The surface that this nanobody comes to cover on NrdR, a transcriptional repressor from Heyndrickxia coagulans, is mostly helical, with a short stretch of strand and several loop residues. It mixes acidic and basic side chains with nonpolar ones.

Target sequence: MEETPLIVVKKDGNREEFNREKILRGLIKACEKRPVSLDQLEKISMEIEKEIRRQGYTEVSSTLIGEMVMDRLSKVDEVAYVRFASVYRQFKDLNVFLDELKELLNKNA

Starting nanobody sequence: QVQLVESGGGLVQAEGSLRLSCLVSGDIQGLPRAGWYRQAPGKQREFVARIGYSGDTNYADSVRGRFTISKDNSKKTLYLQMGSLQPEDTAVYYCRLEYGEGYWGQGTQVTVSS

The predicted pose of the binder on its target:
């Protein structure tokens, strides 16, 4: 039986095997005390893996995975999105971070 | 490395239309979350529009209904269709790719005359 390996390429160039549970743990942490169910988070992690594999990637950047997580979180819970983005992107430009917050405020219009 | 090149700016009369393009090149998988920002003389840069990885869009109130953001994943190109342009839309328009720390283009000037 053959299983196609999926490799994550980190920002420093290091490689590790794709681990959906790592994505799920990050989602759980970002959604702590938020009205988001564990079932929702498990579905998000599974959908991200499915999308990566459907695209045919054998190697995927950790940066792309992070963007896919943030895209899903932005539709689920704005506070969880901000928590995840603040840790994941290491914002060096505060104006970029402020723009993200302005977008969240505009969603209520 | 990733590079962003804007095009399509220029001079247009009020009520006119322009289409901006942003070509993304370099070592990138797909088109992550991306958007357009603008900066008028003497003002702070402001958000204009954003399109998510899966294609959902968001707009600043000042442009909602007049501007349309879109993308072509196969061409790695982001677009901004600007309609019903007014003099207050005059600015340098920047595309931004939210990949890693983020990438900015060098900007394209849009000037709307009355």
């Amino acid at each position: 039986m053959e299983e196609t390996p999926l490799i994550v390429v980190k920002k420093d160039g290091n490689r590790e095997e794709f681990n959906r549970e790592k994505i799920l743990r990050g989602l759980i942490k970002a959604c702590e005390k938020r009205p988001v169910s564990l079932d929702q988070l498990e579905k998000i992690s599974m959908e991200i893996e499915k999308e990566i594999r459907r695209q045919g990637y054998t190697e995927v950047s950790s940066t792309l995975i992070g963007e896919m997580v943030m895209d899903r979180l932005s539709k689920v819970d704005e506070v969880a999105y901000v928590r995840f983005a603040s840790v994941y992107r290491q914002f060096k430009d505060l104006n970029v971070f402020l723009d993200e917050l302005k977008e969240l405020l505009n969603k209520n219009a | 490395q990733v590079q962003l090149v804007e095009s399509g700016g220029g001079l247009v009369q009020a009520e006119g239309s322009l289409r901006l393009s942003c070509l993304v090149s370099g070592d990138i998988q797909g088109l992550p979350r991306a958007g357009w920002y603008r900066q008028a003389p003497g003002k702070q840069r402001e958000f204009v529009a954003r399109i998510g990885y899966s294609g959902d869009t968001n707009y600043a109130d000042s442009v909602r209904g007049r501007f349309t953001i879109s993308k072509d994943n196969s061409k790695k190109t982001l677009y901004l269709q600007m309609g019903s342009l007014q003099p207050e839309d005059t600015a340098v328009y920047y595309c931004r790719l939210e990949y890693g720390e983020g990438y900015w283009g060098q900007g394209t000037q849009v000037t709307v005359s009355s």

All structures and outcomes described here are computed predictions, unverified by measurement. Residues are numbered sequentially along each chain, not by an antibody scheme. Each variant is compared with the parent sequence, meaning the best design up to that point. The first parent is the starting nanobody, which cannot be placed reliably on the target.

When Arg50 in the binder's CDR2 is changed to Lys, predicted binding stays about where it was. Both side chains are positively charged, and neither design settles into a position from which contacts can be read. Arg50 is retained.

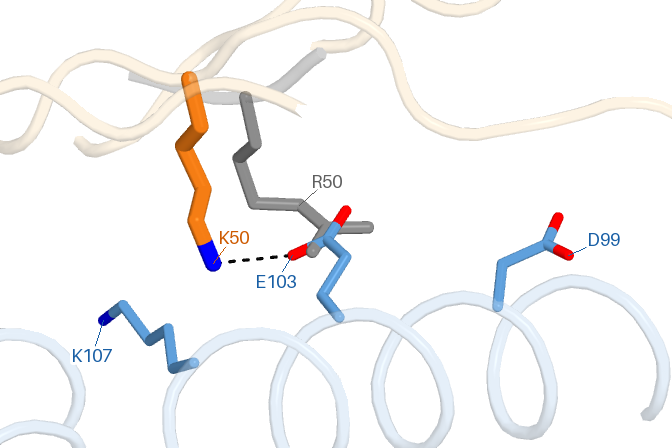
Arg50 to Lys, with the old side chain in gray, the new one in orange and target residues Asp99, Glu103 and Lys107 in blue. Each close-up shows one of several predicted models, with close polar atoms joined by dashes; the discussion ignores those that don't recur across predictions.

With Arg33 to Trp in CDR1 and Tyr99 to Leu in CDR3, the modelled grip on the target loosens. One change removes a charge and the other an aromatic ring, but the complex remains uncertain and their effects cannot be separated. Neither is kept.

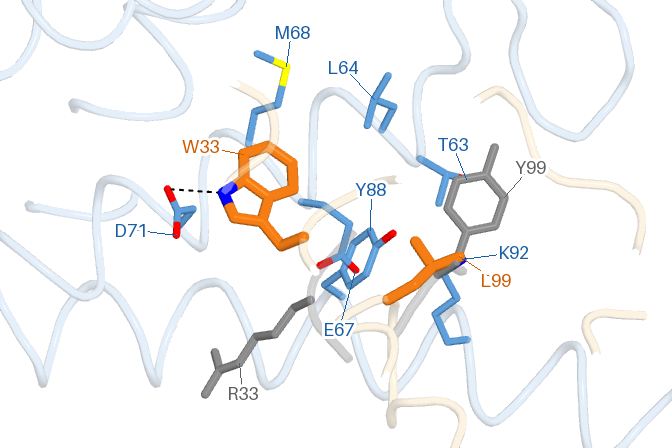
Arg33 to Trp and Tyr99 to Leu, with target residues including Thr63, Leu64, Glu67 and Asp71.

The affinity of the Gly52 to Arg variant, in CDR2, is estimated to be higher than that of the parent sequence. The binder now takes a well-defined position, in which Arg52 lies against target Asp71 and forms salt bridges with it and Glu103. A long, positive side chain plausibly suits these acids well enough to offset the nearby target Lys107. Arg52 is carried forward.

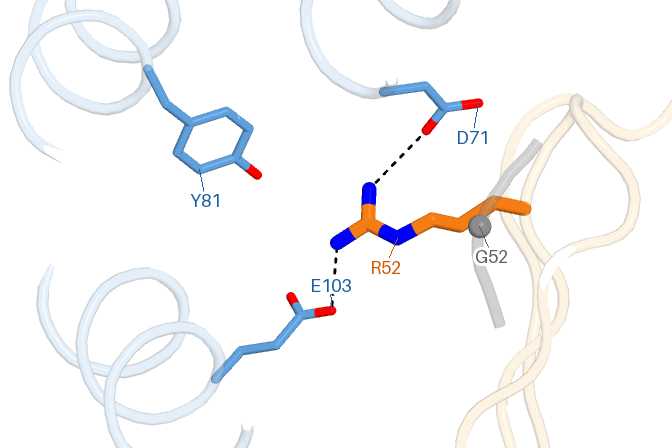
Gly52 to Arg, with target Asp71, Tyr81 and Glu103.

Tyr53 to Gly, also in CDR2, reads as a loss in predicted affinity. The tyrosine rests against target Glu51, Leu64 and Met68, and without it the binder's placement becomes uncertain. Glycine presumably leaves this partly nonpolar helical patch uncovered.

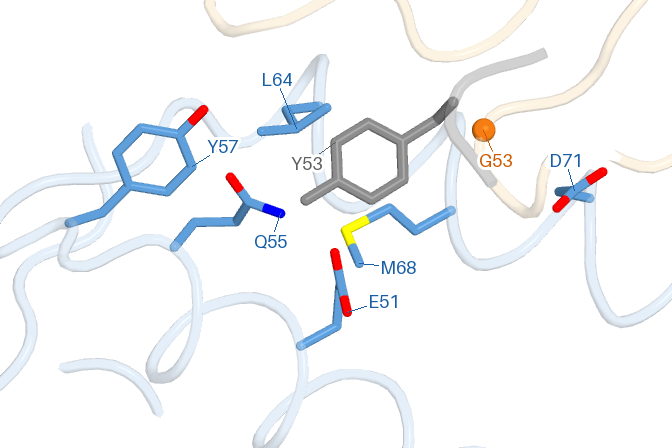
Tyr53 to Gly, with target residues including Glu51, Leu64 and Met68.

When Tyr53 is changed to His instead, binding is expected to weaken. Again no dependable complex emerges. Histidine keeps an aromatic ring, but may be too small or too polar to replace tyrosine against target Leu64 and Met68.

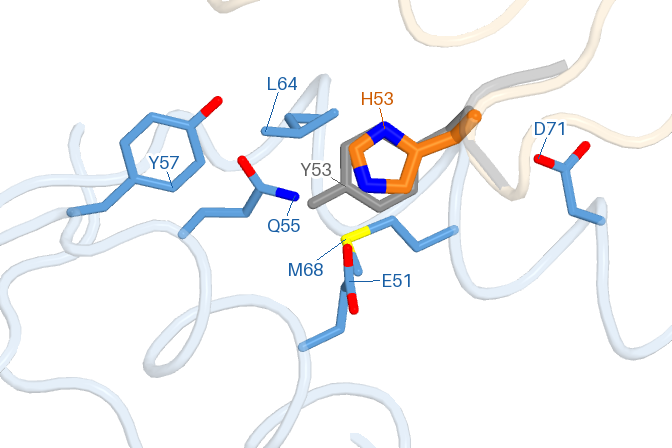
Tyr53 to His, with target residues including Glu51, Leu64 and Met68.

For Arg52 to Asp together with Tyr53 to Asn, predicted binding gets worse. The pair puts a negative charge where arginine met target Asp71 and Glu103, and removes the ring that covered Leu64 and Met68. Either could account for the poorly defined complex, and the parent sequence keeps Arg52 and Tyr53.

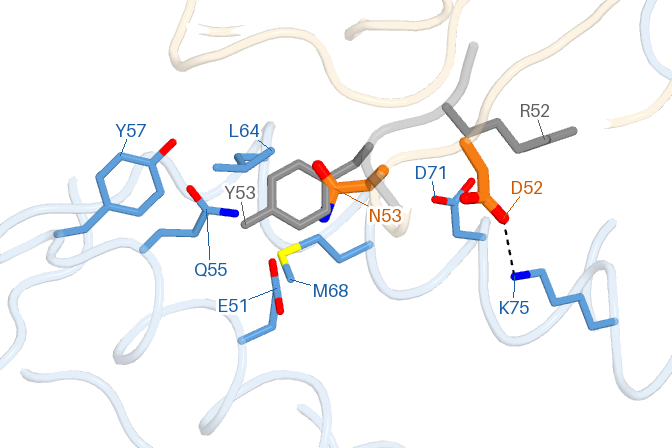
Arg52 to Asp and Tyr53 to Asn, with target residues including Leu64, Met68, Asp71 and Lys75.

The computed grip of the Glu98 to Gln variant, in CDR3, neither tightens nor loosens appreciably. Glu98 only grazes target Arg89, while glutamine brushes Glu67, Arg89, Glu100 and Glu103. Binder Tyr99 also gains a hydrogen bond to target Ser61. Removing the negative charge seems insufficient by itself, and the change is not adopted.

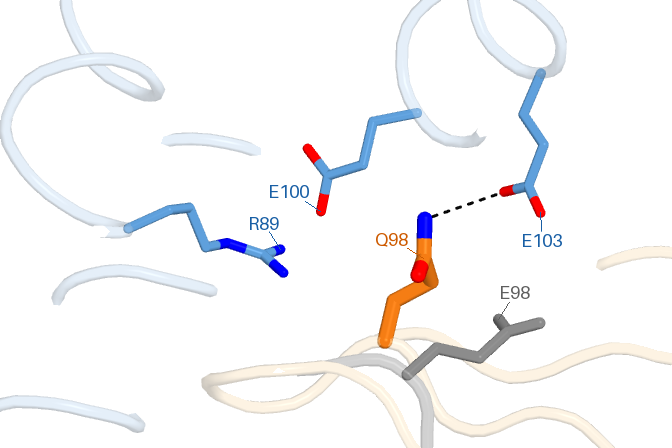
Glu98 to Gln, with target Arg89, Glu100 and Glu103.

With Ser54 to Ile in CDR2, estimated affinity falls below that of the parent sequence. Ser54 makes a backbone hydrogen bond to target Asp71, whereas the variant has no reliable placement. A bulky, branched, nonpolar side chain may hinder the loop's close approach to this acid.

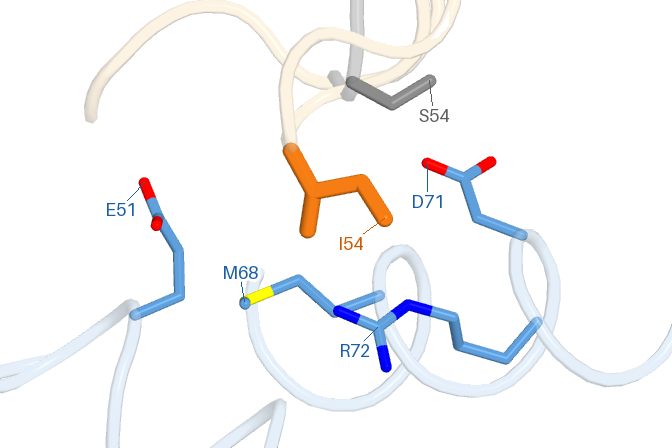
Ser54 to Ile, with target Glu51, Met68, Asp71 and Arg72.

The prediction for Glu98 to Met is a gain in affinity. Methionine makes only glancing contact with target Glu67, Arg89 and Glu103. Elsewhere, binder Arg33 gains a salt bridge to target Glu67, Arg52 a hydrogen bond to target Tyr81, and Gly100 a backbone hydrogen bond to target Arg89. Since glutamine removes the same charge without benefit, methionine's flexible, nonpolar character may be what helps the loops settle. Met98 joins Arg52 in the parent sequence.

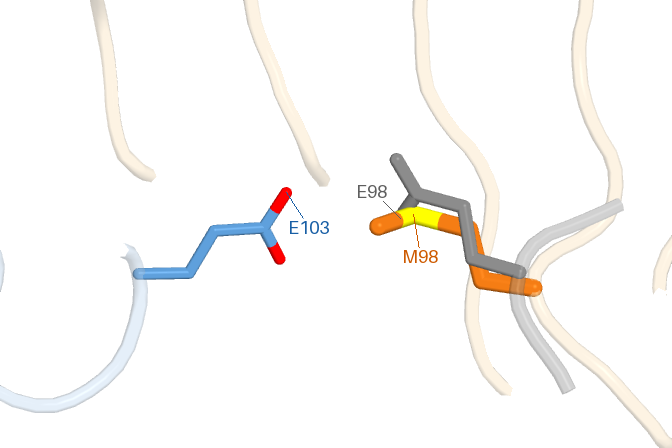
Glu98 to Met, with target Glu103.

When Gln29 in CDR1 is changed to Tyr, binding is expected to weaken greatly. Gln29 nestles against target Tyr57, Val60 and Leu64 and hydrogen bonds to the backbone of strand residues Glu59 and Ser61. Tyrosine probably cannot reproduce the amide's arrangement of donor and acceptor, and the binder loses its defined position.

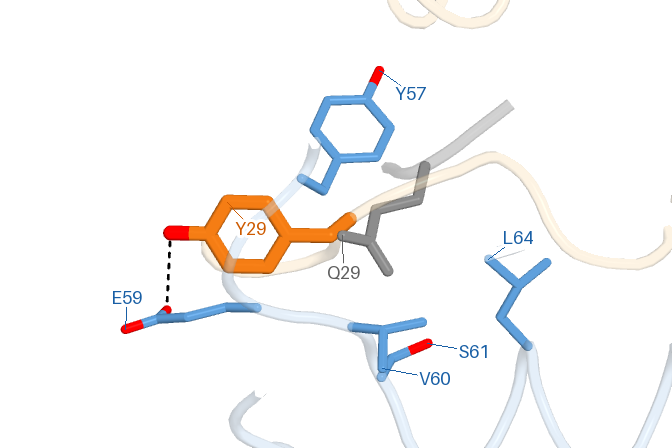
Gln29 to Tyr, with target Tyr57, Glu59, Val60, Ser61 and Leu64.

As for Gln29 to Trp, predicted binding gets far worse. This variant also cannot be placed with confidence. Together, the two aromatic replacements suggest that extra nonpolar surface is no substitute for a slender side chain that pairs with the target's strand.

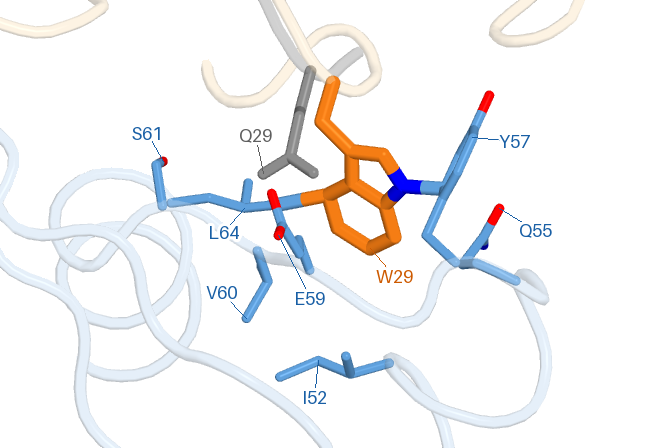
Gln29 to Trp, with target residues including Tyr57, Glu59, Val60 and Ser61.

The modelled grip of the Arg33 to Asp variant loosens sharply. Binder Arg33 forms salt bridges with target Glu67 and Glu100, despite lying near target Arg89. Aspartate is shorter and would likely repel both glutamates, consistent with the lack of a well-defined complex.

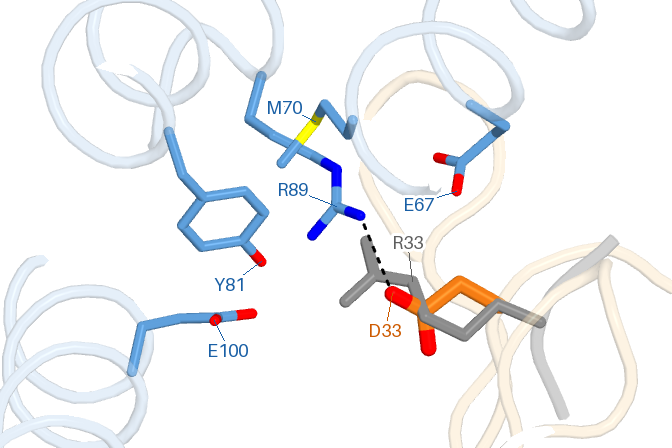
Arg33 to Asp, with target Glu67, Met70, Tyr81, Arg89 and Glu100.

A variant combining Tyr53 to Phe and Asn58 to Ile, both in CDR2, has a lower estimated affinity than the parent sequence. Phe53 lies against target Glu51, Gln55, Leu64 and Met68 but lacks the hydroxyl that bonded to Glu51. Ile58 meets target Ala109, where asparagine only skimmed Glu103, Asn106 and Lys107. Binder Arg52 trades its bond to target Tyr81 for a salt bridge with Asp71, and Ser54 loses its hydrogen bonds to target Asp71 and Lys75. The lost bonds may outweigh the new contacts, though neither change can be blamed alone.

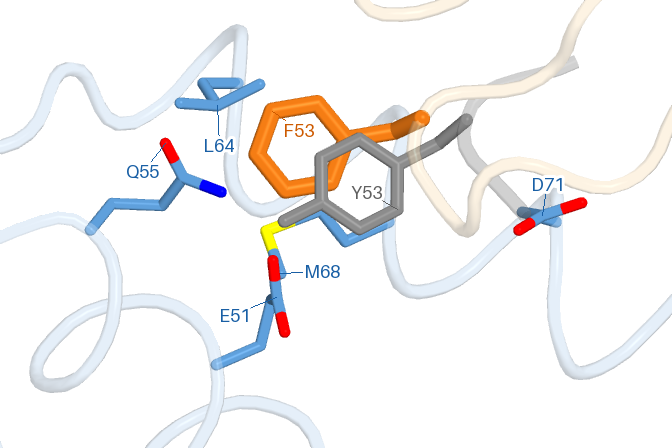
Tyr53 to Phe, with target Glu51, Gln55, Leu64, Met68 and Asp71.

Arg33 to Gln reads as a loss in computed affinity. Glutamine scarcely reaches target Glu67 and Glu103 and cannot form arginine's salt bridges. Binder Met98 gains packing against target Arg89, but Pro32 loses its contact with target Leu64, as Tyr53 does with target Glu51. Polarity without positive charge appears inadequate here.

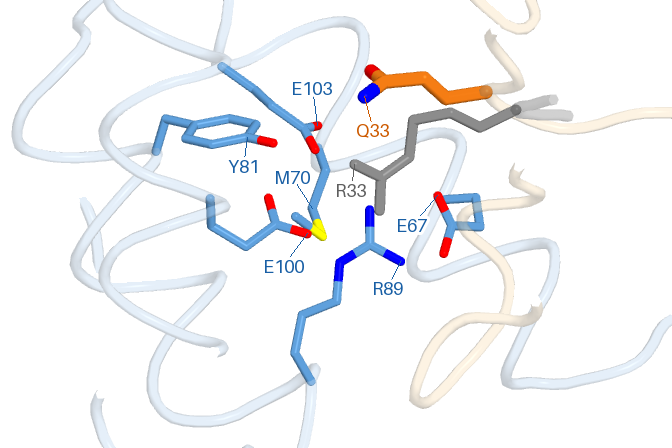
Arg33 to Gln, with target residues including Glu67, Arg89, Glu100 and Glu103.

When Pro32 in CDR1 is changed to Ser, binding is expected to strengthen. Proline touches target Leu64 and Glu67, and serine keeps only the latter. Binder Gln29 and Gly100 gain backbone hydrogen bonds to target Tyr57 and Glu67, respectively, and Met98 settles against target Arg89. In exchange, Arg33 loses its salt bridge to target Glu67, and Arg52 and Tyr53 lose their hydrogen bonds to target Tyr81 and Glu51. Releasing proline's backbone constraint may let the loops seat better. Ser32 is carried forward.

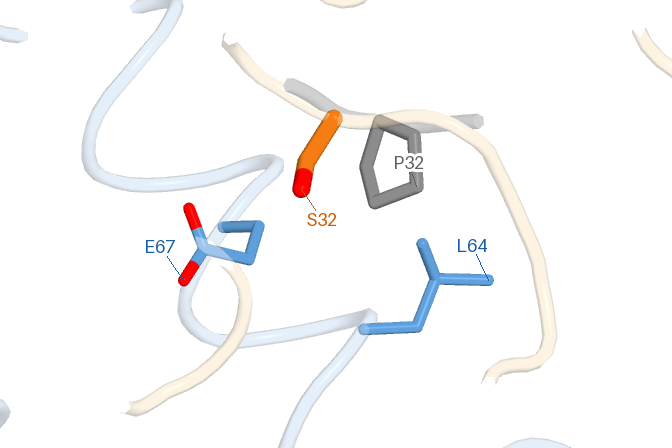
Pro32 to Ser, with target Leu64 and Glu67.

For Gly30 to Ala in CDR1 with Gly102 to Ser in CDR3, predicted binding gets better. Ala30 packs against target Leu64, where glycine made no lasting contact, and Tyr53 regains its hydrogen bond to target Glu51. Position 102 has no consistent target contact before or after. The added methyl group is a plausible cause, but no variant isolates it. Both changes enter the parent sequence.

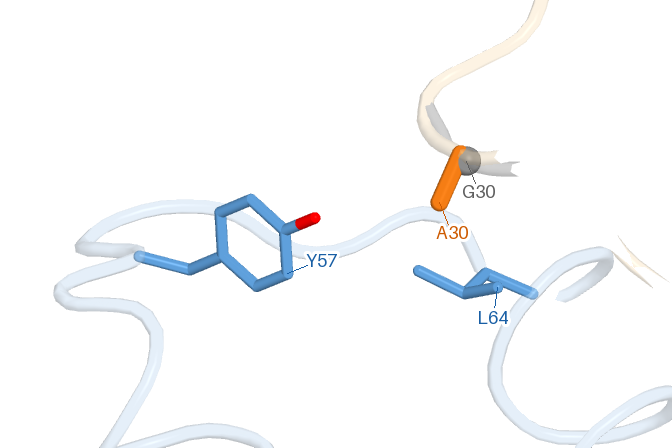
Gly30 to Ala, with target Tyr57 and Leu64.

The computed grip of the Gly100 to Asn variant, in CDR3, loosens greatly. Glycine's backbone hydrogen bond to target Glu67 gives way to faint contacts with Lys11 and Arg89. Binder Arg33, framework Tyr37 and Tyr53 lose contacts with target Tyr81, Glu103 and Asp71, respectively. New contacts from Arg33 to Glu67, and from Arg52 and Ser54 to Asp71, do not compensate. The loop may need glycine's small size or flexibility.

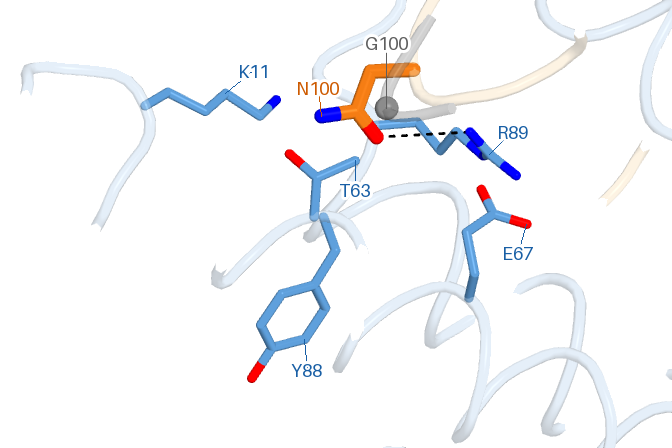
Gly100 to Asn, with target Lys11, Thr63, Glu67, Tyr88 and Arg89.

The affinity of the Arg33 to Tyr variant is estimated to be lower than that of the parent sequence. Here Arg33 hydrogen bonds to target Tyr81 and forms salt bridges with Glu100 and Glu103, whereas tyrosine merely brushes Glu103. As with aspartate and glutamine, the missing positive charge is a likely reason.

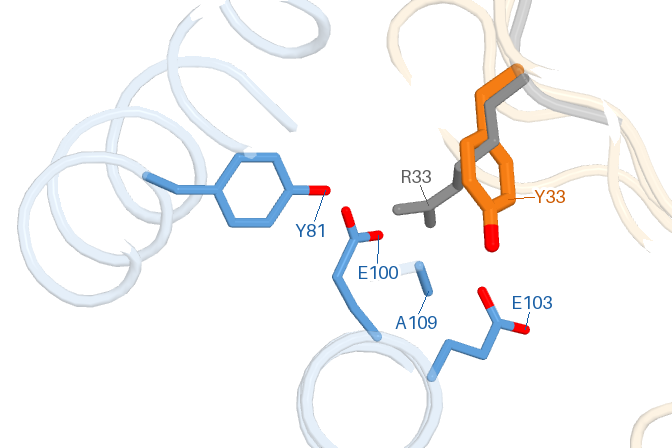
Arg33 to Tyr, with target Tyr81, Glu100, Glu103 and Ala109.

The prediction for Tyr99 to Asn, in CDR3, is a large loss in affinity. The ring lies on target Thr63 and Leu64, while asparagine only grazes Thr63 and Glu67. Binder Tyr37, Tyr53 and Met98 lose contacts with target Glu103, Asp71 and Arg89, respectively, although Arg33 gains contacts with target Glu67 and Glu103, and Phe47 with target Asn106. The ring probably both covers nonpolar surface and steadies the binder's orientation, and Tyr99 is retained.

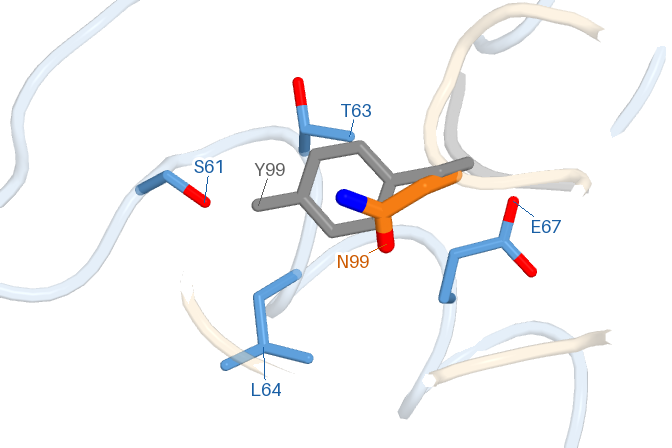
Tyr99 to Asn, with target Ser61, Thr63, Leu64 and Glu67.

The best design overall carries Gly30 to Ala, Pro32 to Ser, Gly52 to Arg, Glu98 to Met and Gly102 to Ser. It is predicted to bind far better than the starting nanobody, through a confidently modelled interface.

Final nanobody sequence: QVQLVESGGGLVQAEGSLRLSCLVSGDIQALSRAGWYRQAPGKQREFVARIRYSGDTNYADSVRGRFTISKDNSKKTLYLQMGSLQPEDTAVYYCRLMYGESYWGQGTQVTVSS

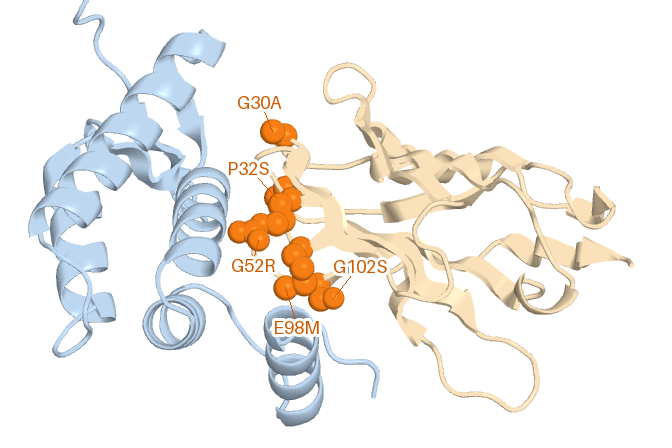
The final complex, with the target in pale blue, the binder in pale orange and side chains that differ from the start as orange spheres.

The predictions favor a binder that brings positive charge to the target's acidic helices. Binder Arg33 pairs with target Glu100 and Glu103, and binder Arg50, Arg96 and Tyr37 also converge on Glu103. Arginine is favored at position 52 too, although its partners shift and it ends up hydrogen bonded to target Ser74. Nearby, binder Ser54 and Asp56 complement target Lys75.

Around target Leu64, the predictions favor close packing by tyrosines at binder positions 53 and 99, probably helped by alanine at 30, and a glutamine at 29 that also bonds to the strand backbone. They prefer serine to proline at 32, methionine to glutamate or glutamine at 98, and glycine at 100, beside target Glu67. They disfavor aromatic bulk at 29, acidic or neutral replacements at 33, smaller side chains at 53 and 99, isoleucine at 54 and asparagine at 100.